# Mutating a nanobody against an archaeal Trm112 protein

An isoleucine sits in a loop of this archaeal Trm112 family protein, a greasy side chain between an acidic pair and a proline. It is a useful landmark for the surface our nanobody is modelled against.

Target sequence: MKRRLMEILACPIDKHYPLDLLVFEEKEEIVEGLLVCSECDRWYPISDEIPQLLPDDLRESMEDLRWLAKWKERVPERVLTSGKPFSLK

Starting nanobody: QVQLQESGGGLVQPGGSLRLSCAASGFSIEFMLMYWVRQAPEKGLEWVSTINFEGSSTYYKDSVKGRFTVSRDNAKNTLYLQMNSLKPEDAAQYYCAAYAYYNGITDFYRGQGTQVTVSS

Structure prediction before any mutation:
């Protein structure tokens, strides 16, 4: 994901802009990271350079929880415990 | 104004192949995140594949990885899903979808879908 994309990305649910960005791994582009909507606390993974900006009805809890567990040491506590649509708690 | 039209579904035997197409209008797919999603009878929507803005990065649900390939042709403004080694559990209505910034609004658009049936 190129950083300039943050200029157009908004929460697919509440349309809040801009999203908050955390970068976990970057080469020429962001490879792994996290997008967070500060209005609704929804989170969206960046995996393999692709921001997965999916609305709630396309999110799968098993995939999301696995991703959160993988990045547990980097994901903010608020997202881990209270993030939407799914959290570790 | 934004429209997505899927085609290429049909009946296939287990182990067979199909190529789905998604013709887009009202926007250029070159600058969009494009998705394939599916819905089996009595089930919710399931994400299948994503292709990034440049088509250089693709991502797949684990259960289809190595069997399905997403691609696009920017000149035809068309998204494709090549489905090989089809299994009965792949039978579903398949939709293409776009996460798109248009006229100051970011939104999620989905087509009408195309049916894939896998039967022995």
């Amino acid at each position: 994901m190129k950083r300039r994309l943050m200029e157009i990305l908004a929460c697919p649910i509440d349309k809040h802009y801009p999203l908050d960005l955390l970068v976990f791994e970057e080469k020429e582009e962001i490879v792994e990271g996290l997008l967070v909507c500060s209005e609704c606390d929804r989170w969206y993974p960046i995996s393999d350079e692709i921001p997965q900006l999916l609305p709630d009805d396309l999110r799968e809890s098993m995939e999301d929880l696995r991703w959160l567990a993988k990045w547990k040491e980097r994901v903010p506590e608020r997202v881990l415990t209270s993030g939407k649509p799914f959290s570790l708690k | 104004q934004v429209q997505l039209q899927e085609s290429g579904g049909g009946l296939v035997q287990p182990g067979g192949s199909l190529r789905l197409s998604c013709a887009a209008s009202g926007f250029s797919i070159e600058f969009m995140l494009m998705y394939w999603v599916r819905q089996a009878p009595e089930k919710g929507l399931e994400w299948v594949s994503t292709i990034n803005f440049e088509g250089s990065s693709t991502y797949y649900k684990d259960s289809v990885k190595g069997r399905f390939t997403v691609s696009r042709d920017n000149a035809k403004n068309t998204l494709y899903l090549q489905m090989n080694s089809l299994k009965p559990e792949d039978a579903a209505q398949y939709y293409c979808a776009a996460y798109a910034y248009y006229n100051g609004i970011t939104d999620f658009y989905r087509g009408q879908g195309t049916q894939v049936t896998v039967s022995s």

All structures and outcomes here come from computation, not from laboratory measurement. Residues are numbered sequentially along each chain, rather than by an antibody scheme.

At the start, the binder's CDR2 loop covers that landmark, target Ile50, while CDR1 meets target Pro51, Leu53 and Leu54. CDR3 lies along the target's stretch from Ile8 to Lys15, and the framework touches target Leu58. Each step mutates the template, meaning the best binder so far, and is judged against it.

Step 1. Should the binder carry Phe53His+Tyr59Phe, its predicted affinity falls. In the template's CDR2, Phe53 rests on target Leu5, and Tyr59 on target Ser47 and Gln52. The variant cannot be placed reliably, so it offers no contacts to compare. A more polar ring may suit the leucine poorly, but the lost hydroxyl could also matter.

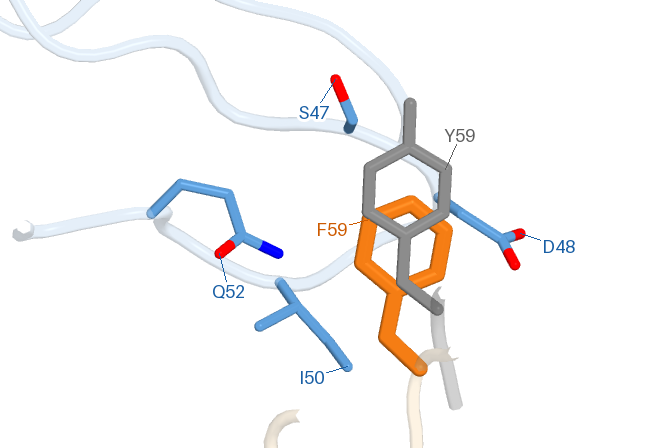
Tyr59Phe beside target Ser47, Asp48, Ile50 and Gln52, with the old side chain gray, the new one orange and target residues blue. In every panel, a dashed line is a polar contact in that particular model; the discussion ignores those that don't recur across predictions.

Step 2. For Tyr99Met, the computed verdict is an impaired binder. In CDR3, Tyr99 touches target Leu9, Pro12 and Leu53 and hydrogen bonds to the backbone of target Ala10. Methionine has neither the ring nor the hydroxyl, which may be why no dependable complex emerges on this template.

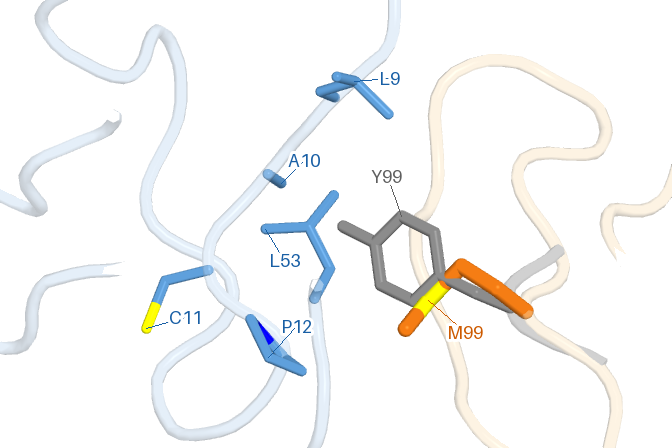
Tyr99Met near target Leu9, Ala10, Pro12 and Leu53.

Step 3. Carrying Phe53Pro+Glu54Arg, the modelled complex appears less stable than the template, and its geometry is uncertain. Proline removes the CDR2 ring that covers target Leu5, while arginine turns the salt bridge partner of target Lys2 into a like charge. Either could account for the drop.

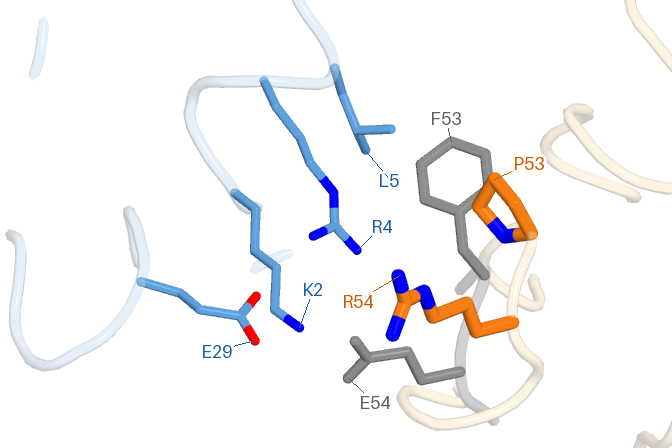
Phe53Pro+Glu54Arg with target Lys2, Arg4, Leu5 and Glu29.

Step 4. The Thr106Ser variant shows reduced predicted binding. Thr106, in CDR3, hydrogen bonds to the backbone of target Ile8 and leans on target Ala10. Serine keeps the hydroxyl but gives up a methyl group. Some packing may go with it, though the variant's placement is too unsure to tell.

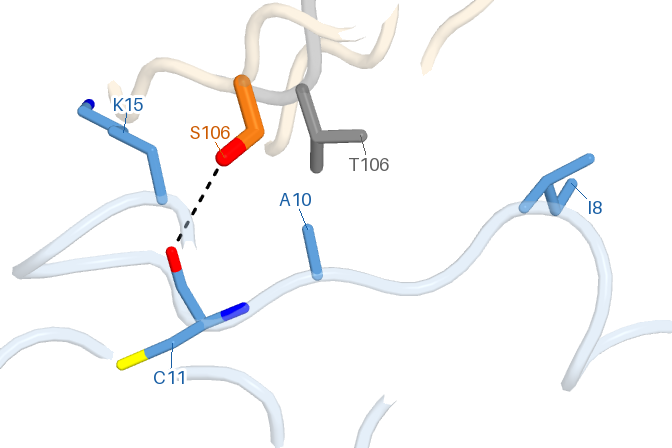
Thr106Ser beside target Ile8, Ala10, Cys11 and Lys15.

Step 5. With Glu54Asp+Ser57Arg+Thr106Ser, affinity is expected to hold about steady. The shorter Asp54 loses the salt bridge to target Lys2, while Arg57 forms one with target Glu49 in place of a hydrogen bond. Ser106 bonds through its backbone to target Lys15, and binder Tyr101 picks up target Ala10 and Tyr17. Gains and losses may cancel, and the starting design remains the template.

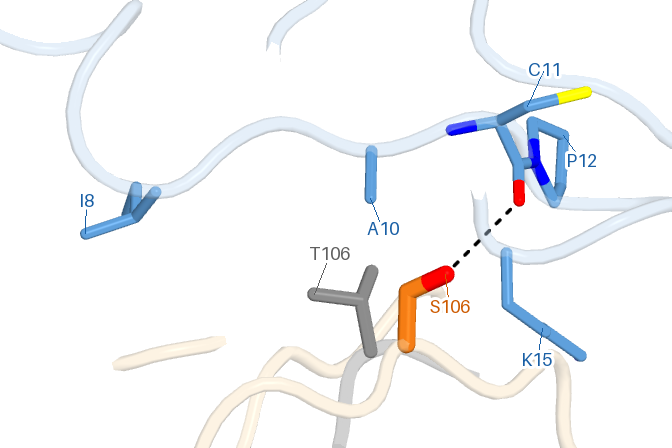
Thr106Ser with target Ile8, Ala10, Pro12 and Lys15.

Step 6. For Tyr99Met+Tyr101Phe+Thr106Ala, the predicted verdict is a greatly improved binder. Met99 keeps only target Pro12, but Phe101 spreads over target Ile8, Leu9, Ala10 and Leu53, where Tyr101 reaches just Ile8. Ala106 sits on target Ala10 and makes a backbone hydrogen bond to target Lys15. Since Tyr99Met alone does harm, the mutations seem to cooperate, perhaps with methionine leaving room for the phenyl ring on this hydrophobic patch. This becomes the template.

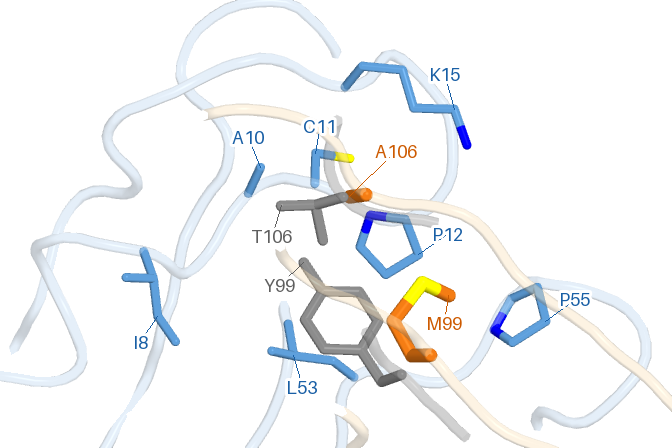
Tyr99Met+Thr106Ala among target Ile8, Ala10, Pro12, Lys15 and Leu53.

Step 7. Carrying Tyr35Asn+Thr50Pro, the modelled complex appears far less stable, with no trustworthy arrangement. Tyr35 in CDR1 hydrogen bonds to the backbone of target Leu53 and touches target Leu54. Thr50 in CDR2 contacts target Ile50 and bonds to target Gln52. Asparagine probably lacks the reach, and proline has no hydroxyl and may distort the strand.

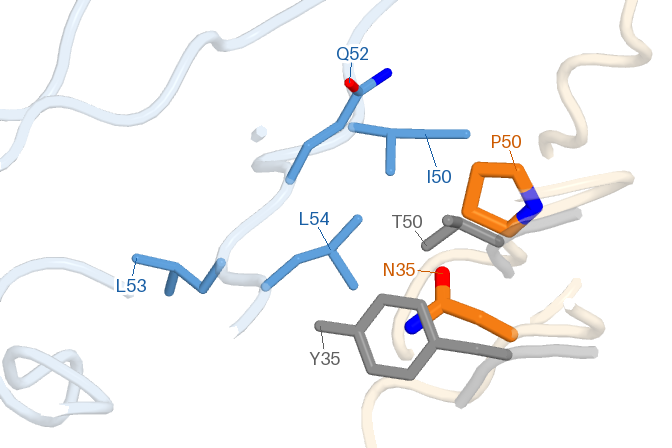
Tyr35Asn+Thr50Pro near target Ile50, Gln52, Leu53 and Leu54.

Step 8. The Ser57Lys+Ala106Ser variant shows weaker computed binding. Lys57 trades a hydrogen bond for a salt bridge with target Glu49, and Ser106 gains a bond to the backbone of target Cys11. However, both Ser106 and Phe101 come off target Ala10. Polar groups must shed water to pair up, so the new bonds may not repay the lost packing.

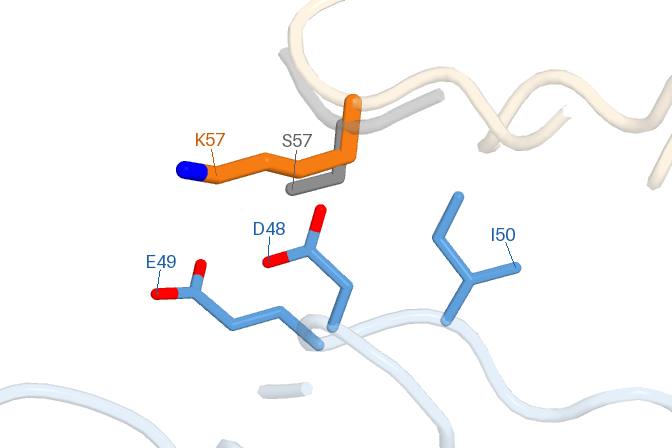
Ser57Lys beside target Asp48, Glu49 and Ile50.

Step 9. Should the binder carry Ser57Arg+Met99Tyr+Ala106Ser, its predicted affinity falls sharply. Tyr99 recovers its original contacts, while Phe101 loses target Ala10 and Leu53, and Ser106 also leaves that alanine. Arg57 bridges to target Glu49 but lets go of target Ile50. The rings at binder positions 99 and 101 may compete for one patch, although that effect is not isolated here.

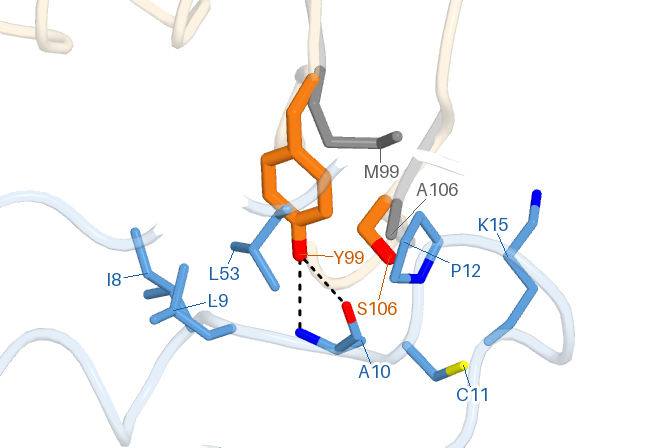
Met99Tyr+Ala106Ser with target Leu9, Ala10, Pro12, Lys15 and Leu53.

Step 10. For Tyr35Glu+Thr50Asn, the computed verdict is a severely impaired binder that cannot be positioned with confidence. As in step 7, the side chains bonding to target Leu53 and Gln52 are replaced together. A charge beside target Leu54 is plausibly costly, and both steps suggest that this pair's shape matters.

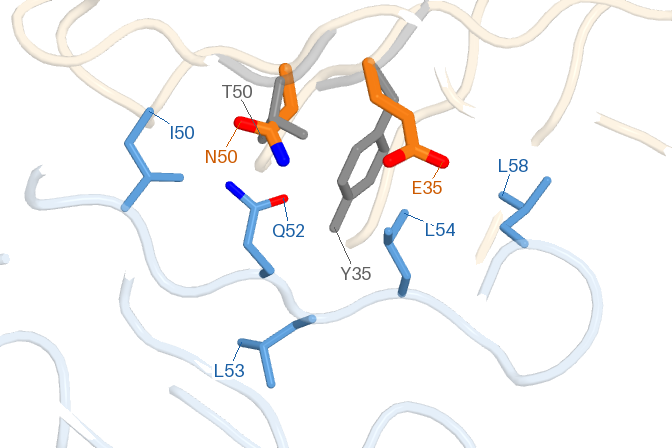
Tyr35Glu+Thr50Asn, laid onto the earlier design's pose, near target Ile50, Gln52, Leu53 and Leu54.

Step 11. With Phe53Arg, the predicted complex looks much less stable than the template, and no reliable binding geometry emerges. This time the loss belongs to a single mutation. Target Leu5, on a helix, presumably favors a nonpolar ring over a flexible cation, especially with target Lys2 nearby. That reading also fits the histidine and proline variants.

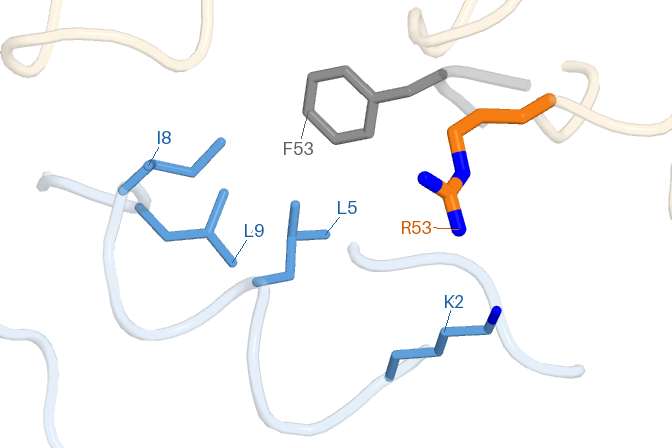
Phe53Arg beside target Lys2, Leu5, Ile8 and Leu9.

Step 12. The Asn52Leu+Ser57Arg variant shows greatly reduced predicted binding. Binder Asn52 only grazes target Ile50, whereas Leu52 settles on target Pro51, and Arg57 pairs with target Glu29 and Glu49. Nearby, binder Thr50 loses its packing against target Gln52, and Tyr59 exchanges target Ser47 for Ile50. CDR2 may be crowded, but the contacts do not explain so large a drop.

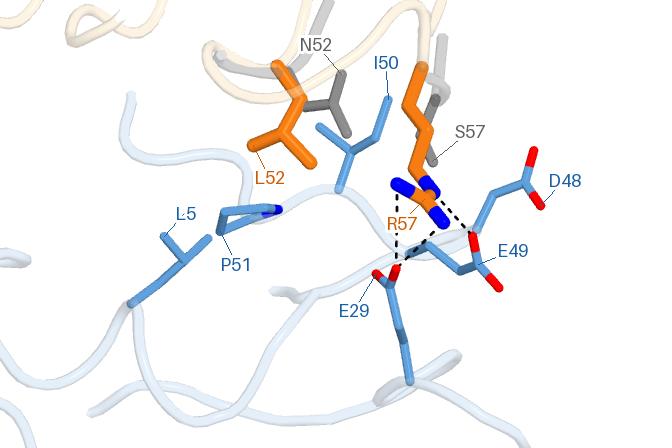
Asn52Leu+Ser57Arg with target Glu29, Glu49, Ile50 and Pro51.

Step 13. Given Leu33Val+Phe101Ile+Asp107Glu, affinity is expected to fall steeply. In the template, Leu33 of CDR1 lies against target Pro51 and Leu53, Phe101 covers the hydrophobic patch, and Asp107 just brushes target Lys15. The variant's placement is unresolved. Smaller, beta-branched side chains may underfill the interface, but no single mutation can be blamed.

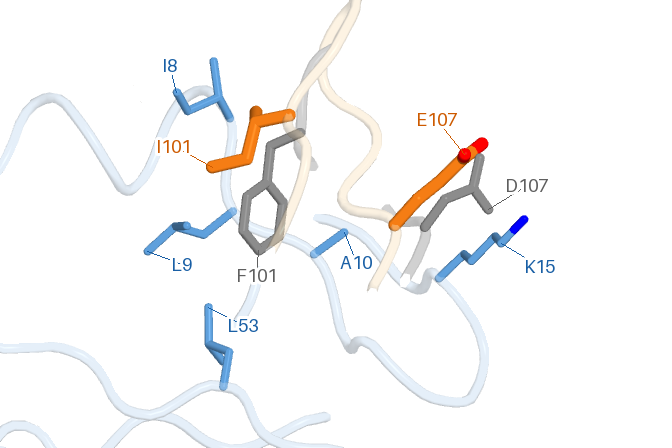
Phe101Ile+Asp107Glu near target Ile8, Leu9, Ala10, Lys15 and Leu53.

Step 14. For Gly104Ala+Ile105Thr, the predicted verdict is an improved binder. Neither original CDR3 residue keeps steady contact with the target. Now Ala104 meets target Tyr17, and Thr105 skims target Ile8, Ala10 and Lys15. Alanine may add packing and stiffen the loop, while threonine may suit a largely exposed position. Both mutations join the template.

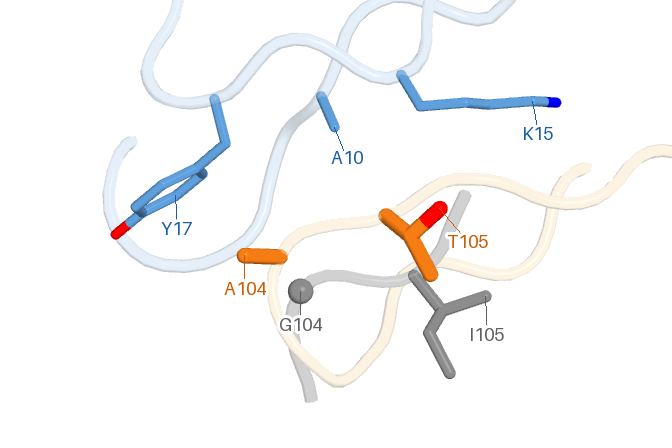
Gly104Ala+Ile105Thr beside target Ala10, Lys15 and Tyr17.

Step 15. Carrying Tyr59Leu, the modelled complex appears more stable. Leu59 keeps the tyrosine's contacts with target Ser47, Asp48 and Gln52 and adds our landmark, target Ile50. The binder's framework Trp47 also reaches target Gln52. A branched aliphatic side chain seems to fit this loop better than a flat ring, and the mutation is carried forward.

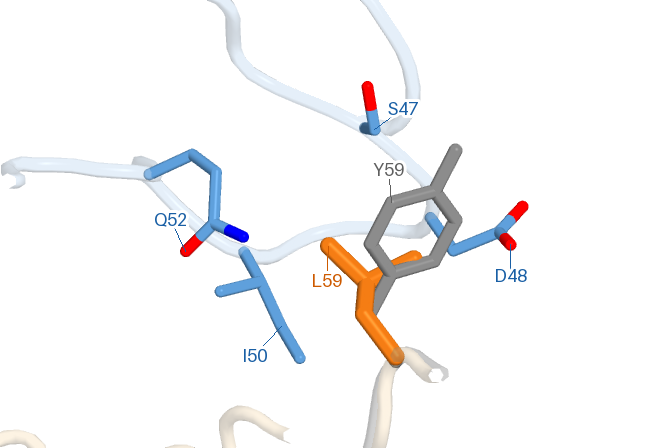
Tyr59Leu with target Ser47, Asp48, Ile50 and Gln52.

Step 16. The Leu33Tyr+Ala104Ile variant shows reduced computed binding. Ile104 still touches target Tyr17, while Tyr33 gains target Leu5 and Ile50 but leaves target Leu53. Binder Tyr35 loses its hydrogen bond to that leucine's backbone, and Glu54 its bridge to target Lys2. The extra bulk may nudge the binder out of register.

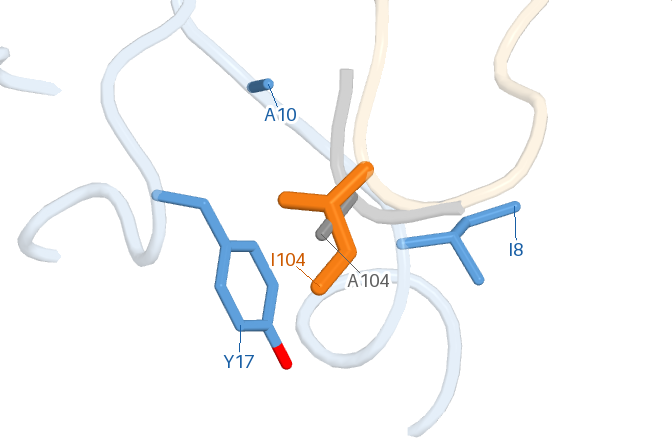
Ala104Ile near target Ile8, Ala10 and Tyr17.

Step 17. Should the binder carry Ser57Arg+Phe101Ala+Ala104Trp, its predicted affinity drops a long way. Ala101 hardly reaches the patch that phenylalanine covers, and Trp104 finds no lasting contact in place of target Tyr17. Arg57 again pairs with target Glu49, but binder Leu33 and Tyr35 lose their hold on target Leu53. Emptying the hydrophobic patch is a likely contributor.

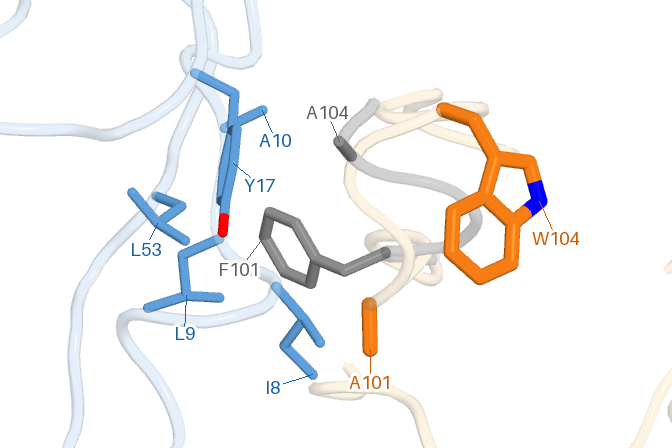
Phe101Ala+Ala104Trp among target Ile8, Leu9, Ala10, Tyr17 and Leu53.

Step 18. For Ala104Gln+Ala106Met, the computed verdict is an impaired binder. Gln104 gives up target Tyr17 for a glancing touch on target Ile8. Met106 keeps alanine's contacts and adds target Leu9, yet binder Leu33 loses target Leu53, and Leu59 loses target Asp48. Longer side chains may keep CDR3 from seating as well.

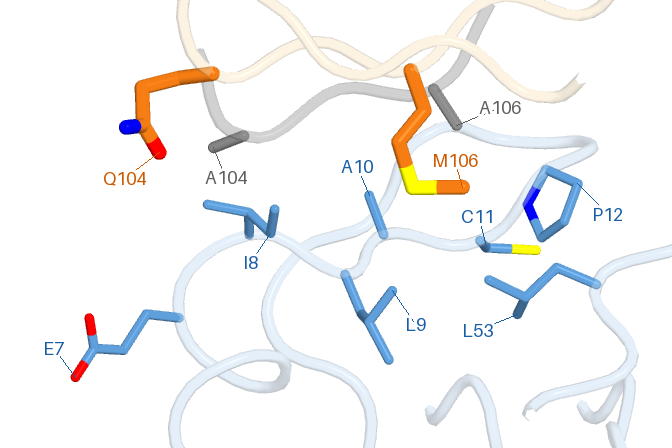
Ala104Gln+Ala106Met with target Ile8, Leu9, Ala10 and Leu53.

The best design overall is the template from step 15, which carries Tyr59Leu+Tyr99Met+Tyr101Phe+Gly104Ala+Ile105Thr+Thr106Ala. Its interface is confidently modelled, and its predicted binding is far better than that of the start.

Final nanobody: QVQLQESGGGLVQPGGSLRLSCAASGFSIEFMLMYWVRQAPEKGLEWVSTINFEGSSTLYKDSVKGRFTVSRDNAKNTLYLQMNSLKPEDAAQYYCAAMAFYNATADFYRGQGTQVTVSS

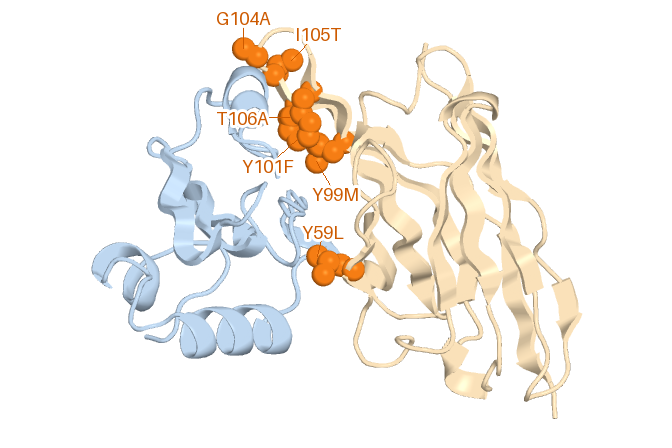
The whole final complex, with the target pale blue, the binder pale orange and the side chains that differ from the start as orange spheres.

Against this target, the predictions favor closely fitted nonpolar side chains. In the binder's CDR3, that means Phe101 on target Ile8, Leu9 and Leu53, accompanied by a flexible Met99 on target Pro12 and small alanines at 104 and 106 against target Tyr17 and Ala10. These gains come in groups, so the residues are best kept together. In CDR2, single mutations support Leu59 against target Ile50 and Phe53 against target Leu5.

They also favor keeping the binder's Leu33 on target Pro51 and Leu53, and the hydrogen bonds from Tyr35 and Thr50 to the target's Leu53 backbone and Gln52. Binder Val37, Leu45, Trp47 and Phe108 between them cover target Leu54 and Leu58, though no step tests them.

The predictions discourage a positive charge at binder position 53 and, on the evidence of combined mutations, losing the ring at 101 or adding bulk at 33, 104 and 106. A long cation at 57 consistently forms a salt bridge with target Glu49, yet no variant carrying one is predicted to bind better than its template.